# Tuning a minibinder against MraZ, side chain by side chain

The target was the transcriptional regulator MraZ: MFLGTSEKQLDGKRRLLIPQEFRTAANGAEHGVFCFFSVESDCLEAGGDKLMAEYVAMIEALPFGDDWRTALEETVYGGQKQLAYDGGGRITLPESLCEEAGLGEDVVIVGMGPRFQIWDRARWNDRKDDRRALARKAMRERGDTARRGMPGNDQ

The starting design was an 85-residue minibinder: SAAAEAAANGPPATEAERAEIRGKVARLRAEVLASTILTESQKKLLLGQLNNIEERVEEGFSLKSLKSFVAFAQSQKRYFEEQNQ

Folding the sequences together gives this model.
Amino acid sequence: MFLGTSEKQLDGKRRLLIPQEFRTAANGAEHGVFCFFSVESDCLEAGGDKLMAEYVAMIEALPFGDDWRTALEETVYGGQKQLAYDGGGRITLPESLCEEAGLGEDVVIVGMGPRFQIWDRARWNDRKDDRRALARKAMRERGDTARRGMPGNDQ
Amino acid sequence: SAAAEAAANGPPATEAERAEIRGKVARLRAEVLASTILTESQKKLLLGQLNNIEERVEEGFSLKSLKSFVAFAQSQKRYFEEQNQ
Repeated sequence: MFLGTSEKQLDGKRRLLIPQEFRTAANGAEHGVFCFFSVESDCLEAGGDKLMAEYVAMIEALPFGDDWRTALEETVYGGQKQLAYDGGGRITLPESLCEEAGLGEDVVIVGMGPRFQIWDRARWNDRKDDRRALARKAMRERGDTARRGMPGNDQ
Repeated sequence: SAAAEAAANGPPATEAERAEIRGKVARLRAEVLASTILTESQKKLLLGQLNNIEERVEEGFSLKSLKSFVAFAQSQKRYFEEQNQ
């Protein structure tokens, strides 16, 4: 379970310290993480075996030959990298992933439950108020749905 | 990246060590291809991971890192097999 937010810096060799608790939370924690460019946002997705299995299941649920399925296959299968920890708990981000995600020197590691994300810090800060508003809206709609989703209770 | 790898994880793998890793990758690839448990999408992902390891074998990674990459692929295969059974 990946929880919380850490502000970090990429060094001159694109190395990034992964918090100890995140290293222990991923399947294969002593090995490193899988990493690829997010399909939803301008950030990187990272995680362990479970994250990759969830994306494979999502892809398998889409019709073969569908444009959306092909896009996910290219992004997740074609774009994923195994990133091993060094002796200090750092991963080295490939230049291509840093460029795709627009990462500068200052980054944010964001726990997302079954996965974590790596964001450019300025971009994360610009978007976090919008994300909080979205979460509040979703909570209101879930409460409204629970009230409306209580049918006649007869059948 | 070779210098950073050496500082953190040890010197580049020797030719004998690279050959050992190539053997592990070849066996794992054969297991993936022969599997009746893995779905075609799971095989596609795993074969891609193995291809990436083969490239890295030639790029001056340490034995420690190469073993980690192999262990990643083995862990992922095991996860899929357990999920499918």

The site on MraZ combined a helical surface, including D49, M52, V56, E60 and Y77, with strands and loops around H31, F34 and Q82. The binder faced it mainly with helices 2 and 3. All structures and binding effects here were computed, and none was tested in an experiment. Each round mutated the best design so far, called the parent.

## Round 1: S to K at position 41

The prediction was that S to K at position 41 greatly weakened binding. In helix 2, serine had rested against target E60 and hydrogen-bonded to target R69. With lysine, the binder could not be placed reliably. A long, positive side chain may have fitted poorly so near an arginine.

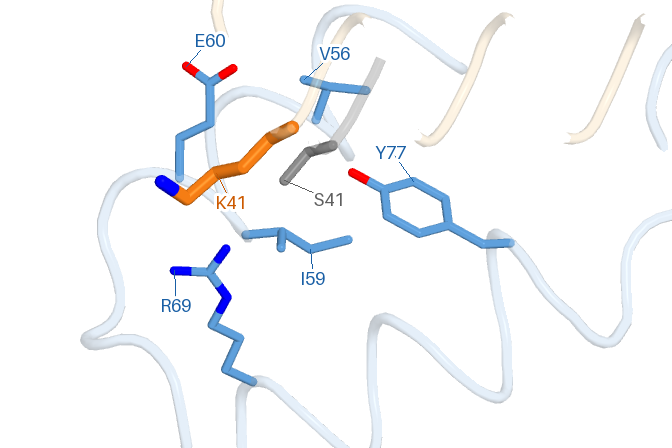
S to K at position 41 near target E60, R69 and Y77, with the old side chain gray, the new one orange and target residues blue. The close-ups each come from a single predicted structure, whose polar contacts are dashed; some don't hold up in repeat predictions, and the text doesn't count them.

## Round 2: Q to L at position 76

With Q to L at position 76, the complex was expected to be much less stable. This helix 3 glutamine had touched target F34 and D49 and hydrogen-bonded to the D49 backbone. A leucine side chain cannot make that bond, which may be why no convincing binding arrangement emerged.

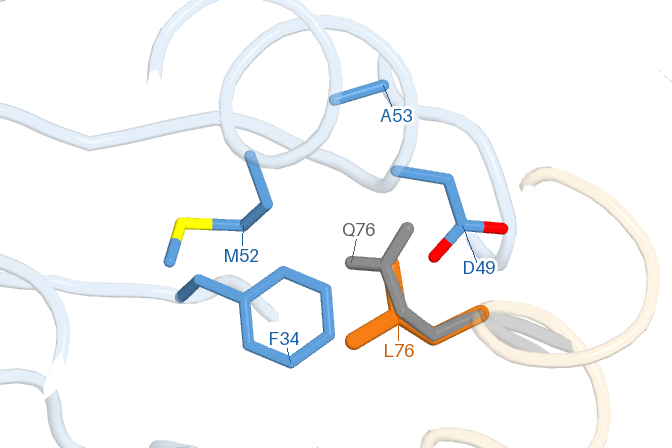
Q to L at position 76, overlaid on the parent's pose beside target F34, D49 and M52.

## Round 3: F to Y at position 72

The computed effect of F to Y at position 72 on binding was strongly negative. From helix 3, phenylalanine had nestled against target H31, G32, V33, F34 and Q82. The variant's placement was uncertain, but tyrosine adds only a hydroxyl, so that group probably lacked room or a hydrogen-bonding partner.

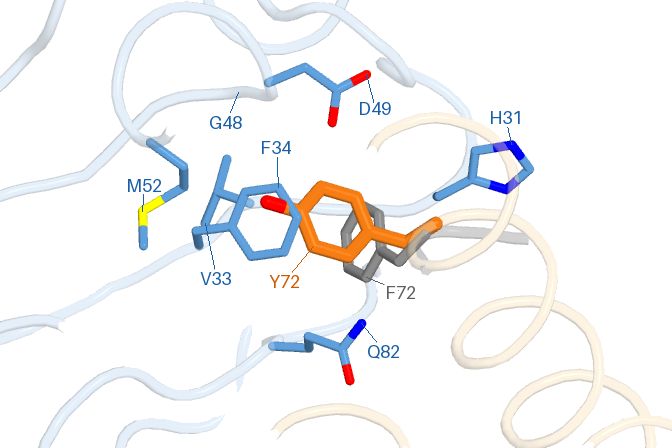
F to Y at position 72, overlaid on the parent's pose among target H31, V33, F34 and Q82.

## Round 4: R to Y at position 56

R to Y at position 56 gave a better predicted binder, which became the parent. The helix 2 arginine had hydrogen-bonded to the backbone of target Q82, whereas tyrosine only grazed that residue. Hydrogen bonds from binder S41 to target R69 and from the binder's F69 backbone to target Q82 also disappeared. These contacts did not explain the gain.

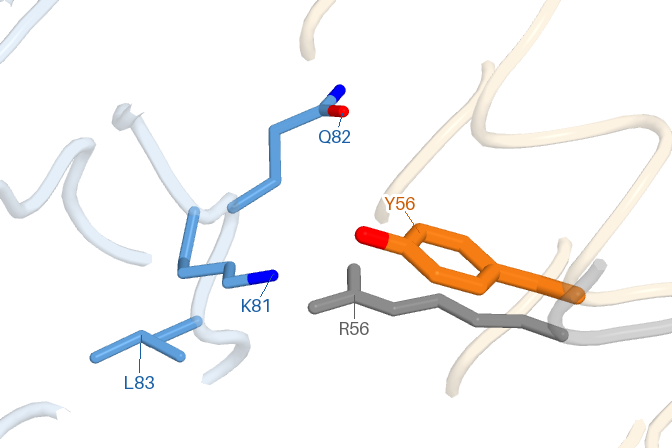
R to Y at position 56 beside target K81, Q82 and L83.

## Round 5: K to R at position 44, Q to N at position 76

Together, K to R at position 44 and Q to N at position 76 were predicted to weaken binding sharply. In helix 2, arginine kept lysine's contact with target Y77 and added a salt bridge to target E73. Asparagine lay against target F34 and D49 but lost the hydrogen bond to the D49 backbone. That loss was a plausible cause, though this round could not separate the mutations.

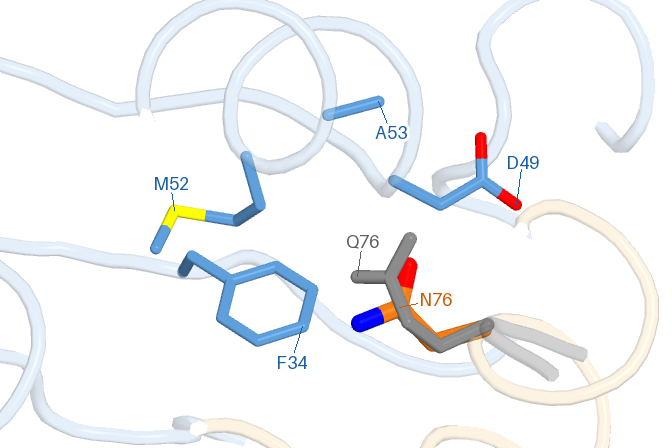
Q to N at position 76 with target F34, D49, M52 and A53.

## Round 6: F to Y at position 72

When the parent carrying Y56 acquired F to Y at position 72, the modelled complex was far less stable. Phenylalanine had covered target H31 through F34, Q82 and now L83, while tyrosine again left the binder without a dependable placement. The hydroxyl seemed no easier to accommodate in this background.

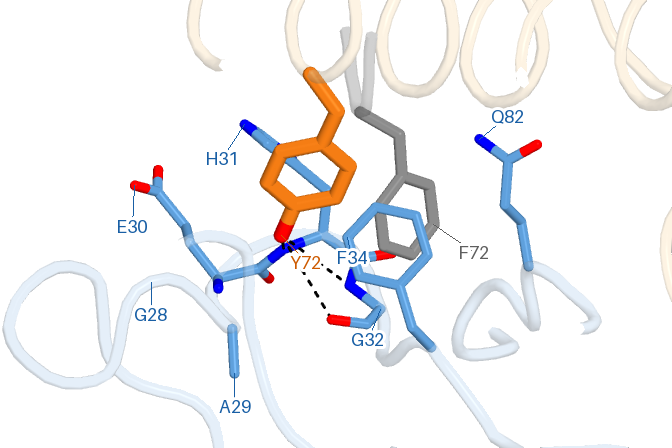
F to Y at position 72 near target E30, H31, G32, F34 and Q82.

## Round 7: Q to L at position 76

On the same parent, Q to L at position 76 had a large negative effect on predicted binding. Glutamine had still been hydrogen-bonded to the backbone of target D49, and leucine yielded no trustworthy model of the complex. The two residues are similar in size, which pointed to the missing amide.

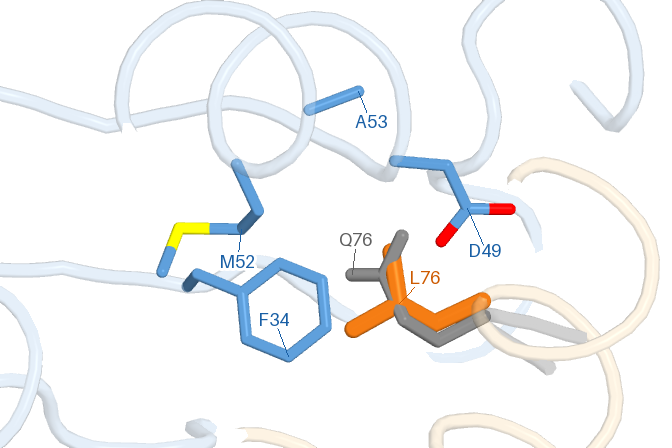
Q to L at position 76 alongside target F34, D49, M52 and A53.

## Round 8: Q to N at position 76

Q to N at position 76, now alone, made a far worse binder in the prediction. Asparagine touched target F34 and D49 but missed glutamine's bond to the D49 backbone. It carries the same amide on a chain one carbon shorter, so reach appeared to matter too. This mutation was enough to cause a setback like that of round 5.

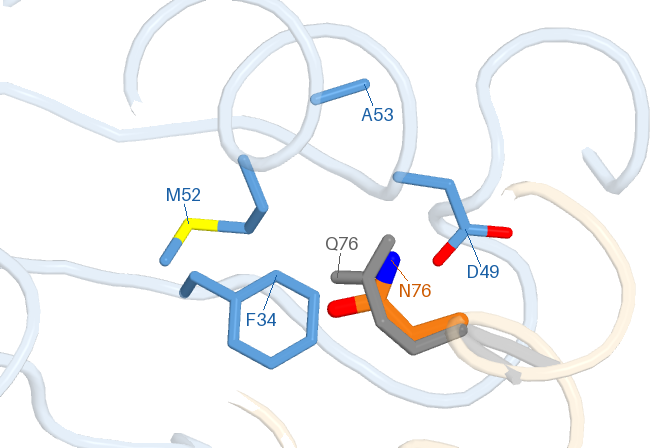
Q to N at position 76 next to target F34, D49, M52 and A53.

## Round 9: Q to N at position 42

Q to N at position 42 was expected to weaken binding. This helix 2 glutamine had only brushed target V56 and E60, and asparagine kept just the faint V56 contact. Nearby, binder T39 stopped leaning on target E60, while binder S41 gained a hydrogen bond to it. Such mixed changes offered no clear cause.

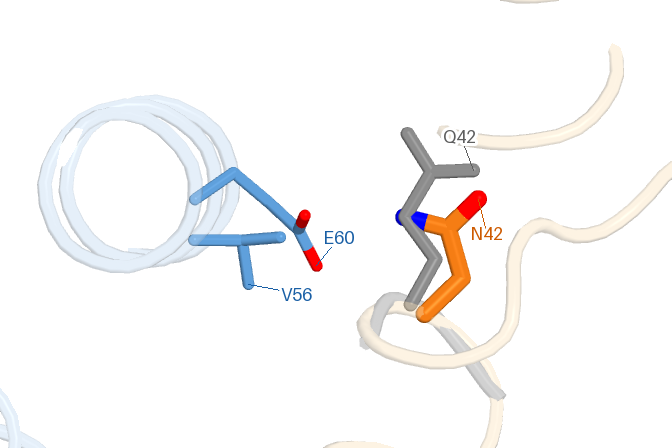
Q to N at position 42 with target V56 and E60.

## Round 10: L to F at position 45

With L to F at position 45, the complex was computed to be much less stable. Leucine had extended from helix 2 into a hydrophobic patch formed by target M52, V56 and Y77. No reliable fit was found for the variant. Phenylalanine is also hydrophobic, so its larger, rigid ring was the likely problem.

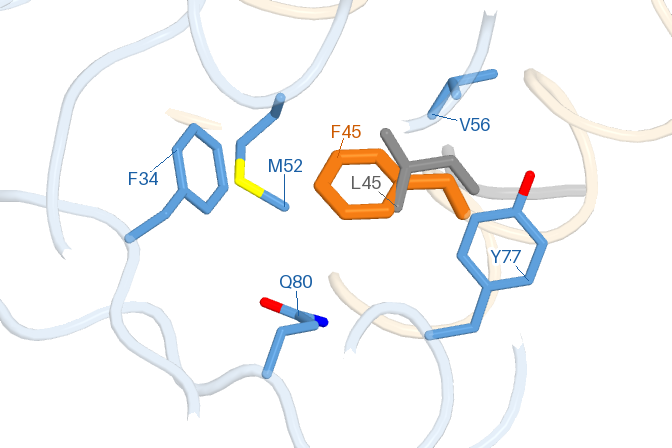
L to F at position 45 among target F34, M52, V56, Y77 and Q80.

## Round 11: A to L at position 4, N to V at position 9

The joint effect of A to L at position 4 and N to V at position 9 on modelled binding was strongly negative. Both lay in the binder's N-terminal loop. Position 4 had no lasting target contact before or after, and valine touched target D86 as asparagine had. The contacts did not account for the drop, and neither mutation could be singled out.

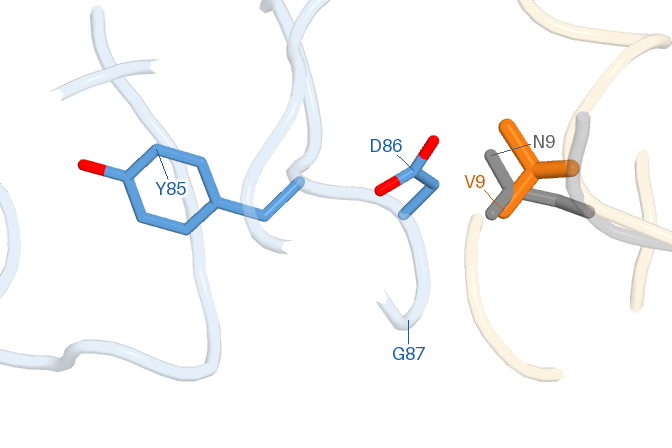
N to V at position 9 beside target Y85, D86 and G87.

## Round 12: A to N at position 71, F to I at position 72

A to N at position 71 with F to I at position 72 produced a better predicted binder, and both were carried forward. Asparagine sat against target H31, as alanine had. Isoleucine retained target H31, G32, F34 and Q82 but gave up V33 and L83. Elsewhere, binder Q49 gained a backbone hydrogen bond to target Q82, and binder F69 met target L83. A smaller residue at 72 may have let the helices settle differently, but the credit belonged to the pair.

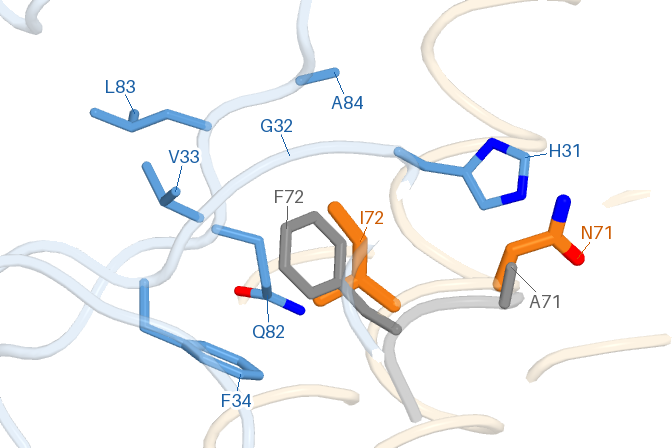
A to N at position 71 and F to I at position 72 near target H31, F34, Q82 and L83.

## Round 13: Q to L at position 76

In the new parent, Q to L at position 76 was predicted to weaken binding, though less severely than before. Leucine kept glutamine's contacts with target F34 and D49 and also reached M52. The extra hydrophobic contact apparently did not repay the lost hydrogen bond to the target's D49 backbone.

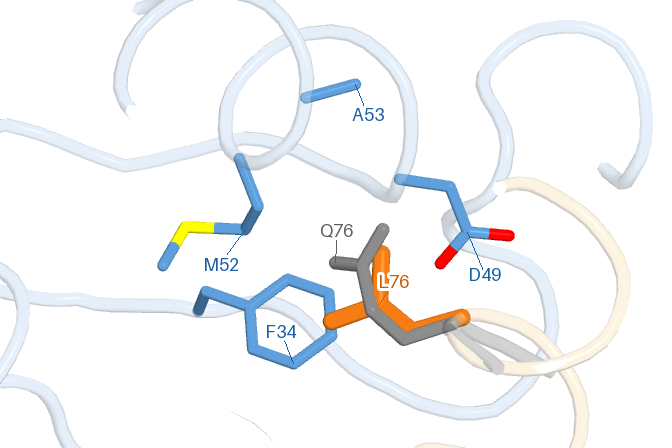
Q to L at position 76 with target F34, D49, M52 and A53.

## Round 14: Y to R at position 79

Once the binder took on Y to R at position 79, the expected stability of the complex fell steeply. The helix 3 tyrosine had lain across target D49, K50 and A53. Arginine still touched D49 and K50 and formed a salt bridge with D49, but lost A53, while binder F80 picked up target V56. A broad ring may have suited this surface better than a positive charge beside target K50.

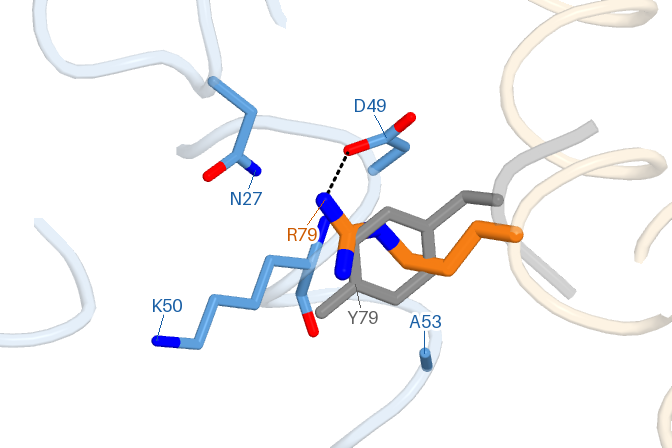
Y to R at position 79 near target D49, K50 and A53.

## Round 15: I to M at position 72

The effect of I to M at position 72 on computed binding was positive, and this variant became the parent. Methionine kept isoleucine's partners and recovered target V33, perhaps because an unbranched, flexible chain could follow the surface more closely. Binder N9 gained a hydrogen bond to the backbone of target Y85, and binder Q49 gained one to target Q80, although binder Q76 lost touch with target F34.

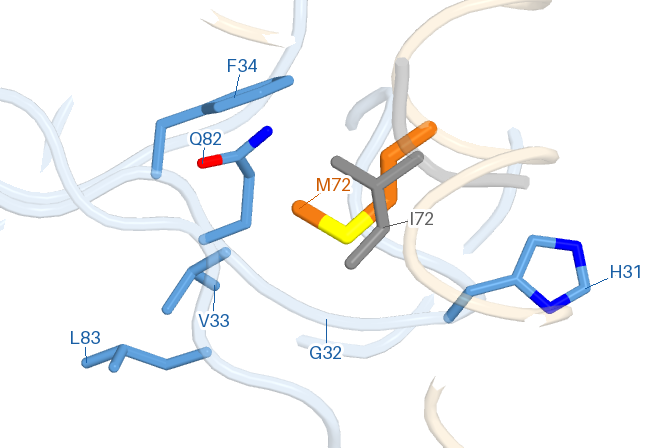
I to M at position 72 among target H31, G32, V33, F34 and Q82.

## Round 16: Q to R at position 49

Q to R at position 49 made a worse predicted binder. In helix 2, arginine preserved the contacts with target F34 and Q82 and the hydrogen bond to target Q80, but lost the packing against Q80 and the backbone bond to Q82. Binder N9, S41 and N52 also lost hydrogen bonds to the target. Binder K44 gained a salt bridge to target E73, and binder K64 a bond to the backbone of target Y85. The longer side chain may have nudged the whole interface into a poorer fit.

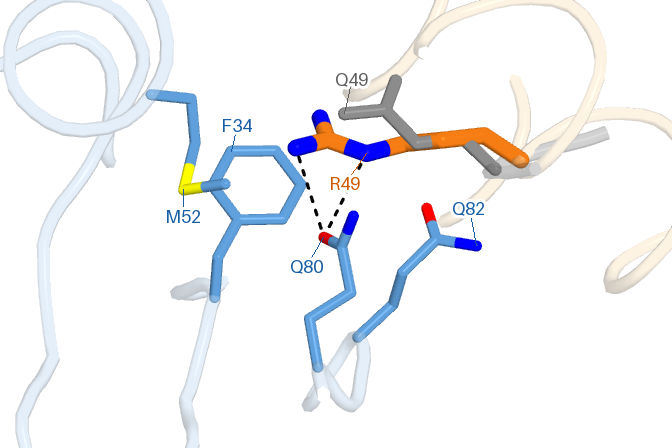
Q to R at position 49 beside target F34, M52, Q80 and Q82.

## The final design

The best design overall came from round 15: SAAAEAAANGPPATEAERAEIRGKVARLRAEVLASTILTESQKKLLLGQLNNIEEYVEEGFSLKSLKSFVNMAQSQKRYFEEQNQ

It carried R to Y at position 56, A to N at position 71 and F to M at position 72. It was predicted to bind far better than the start, with a confidently modelled interface. In this complex, binder Y56 rested against target Q82 and hydrogen-bonded to both its side chain and its backbone.

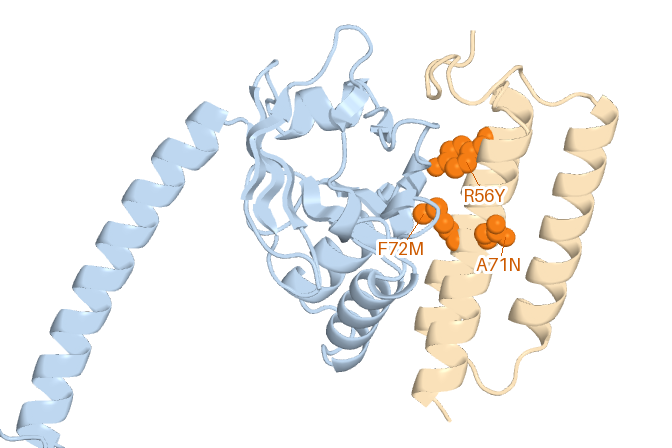
The final complex, with MraZ pale blue, the binder pale orange and the side chains that differ from the start as orange spheres.

## What MraZ wants from a binder

On the binder's helix 3, the predictions favored a nonpolar side chain at 72 against target H31 through F34, with methionine preferred to isoleucine. They favored glutamine at 76, long and polar enough to bond to the backbone of target D49, and tyrosine at 79 across target D49, K50 and A53.

On helix 2, they favored a small serine at 41 beside target E60 and leucine at 45 in the target's hydrophobic patch. Glutamine at 49 and tyrosine at 56, joined by binder N52, supplied hydrogen bonds around target Q80 and Q82.

The predictions argued against tyrosine at binder position 72, phenylalanine at 45, leucine at 76, and shortening the glutamine at 42 or 76. They also disfavored the long, positive side chains tried at 41, 49 and 79, even where a new salt bridge formed.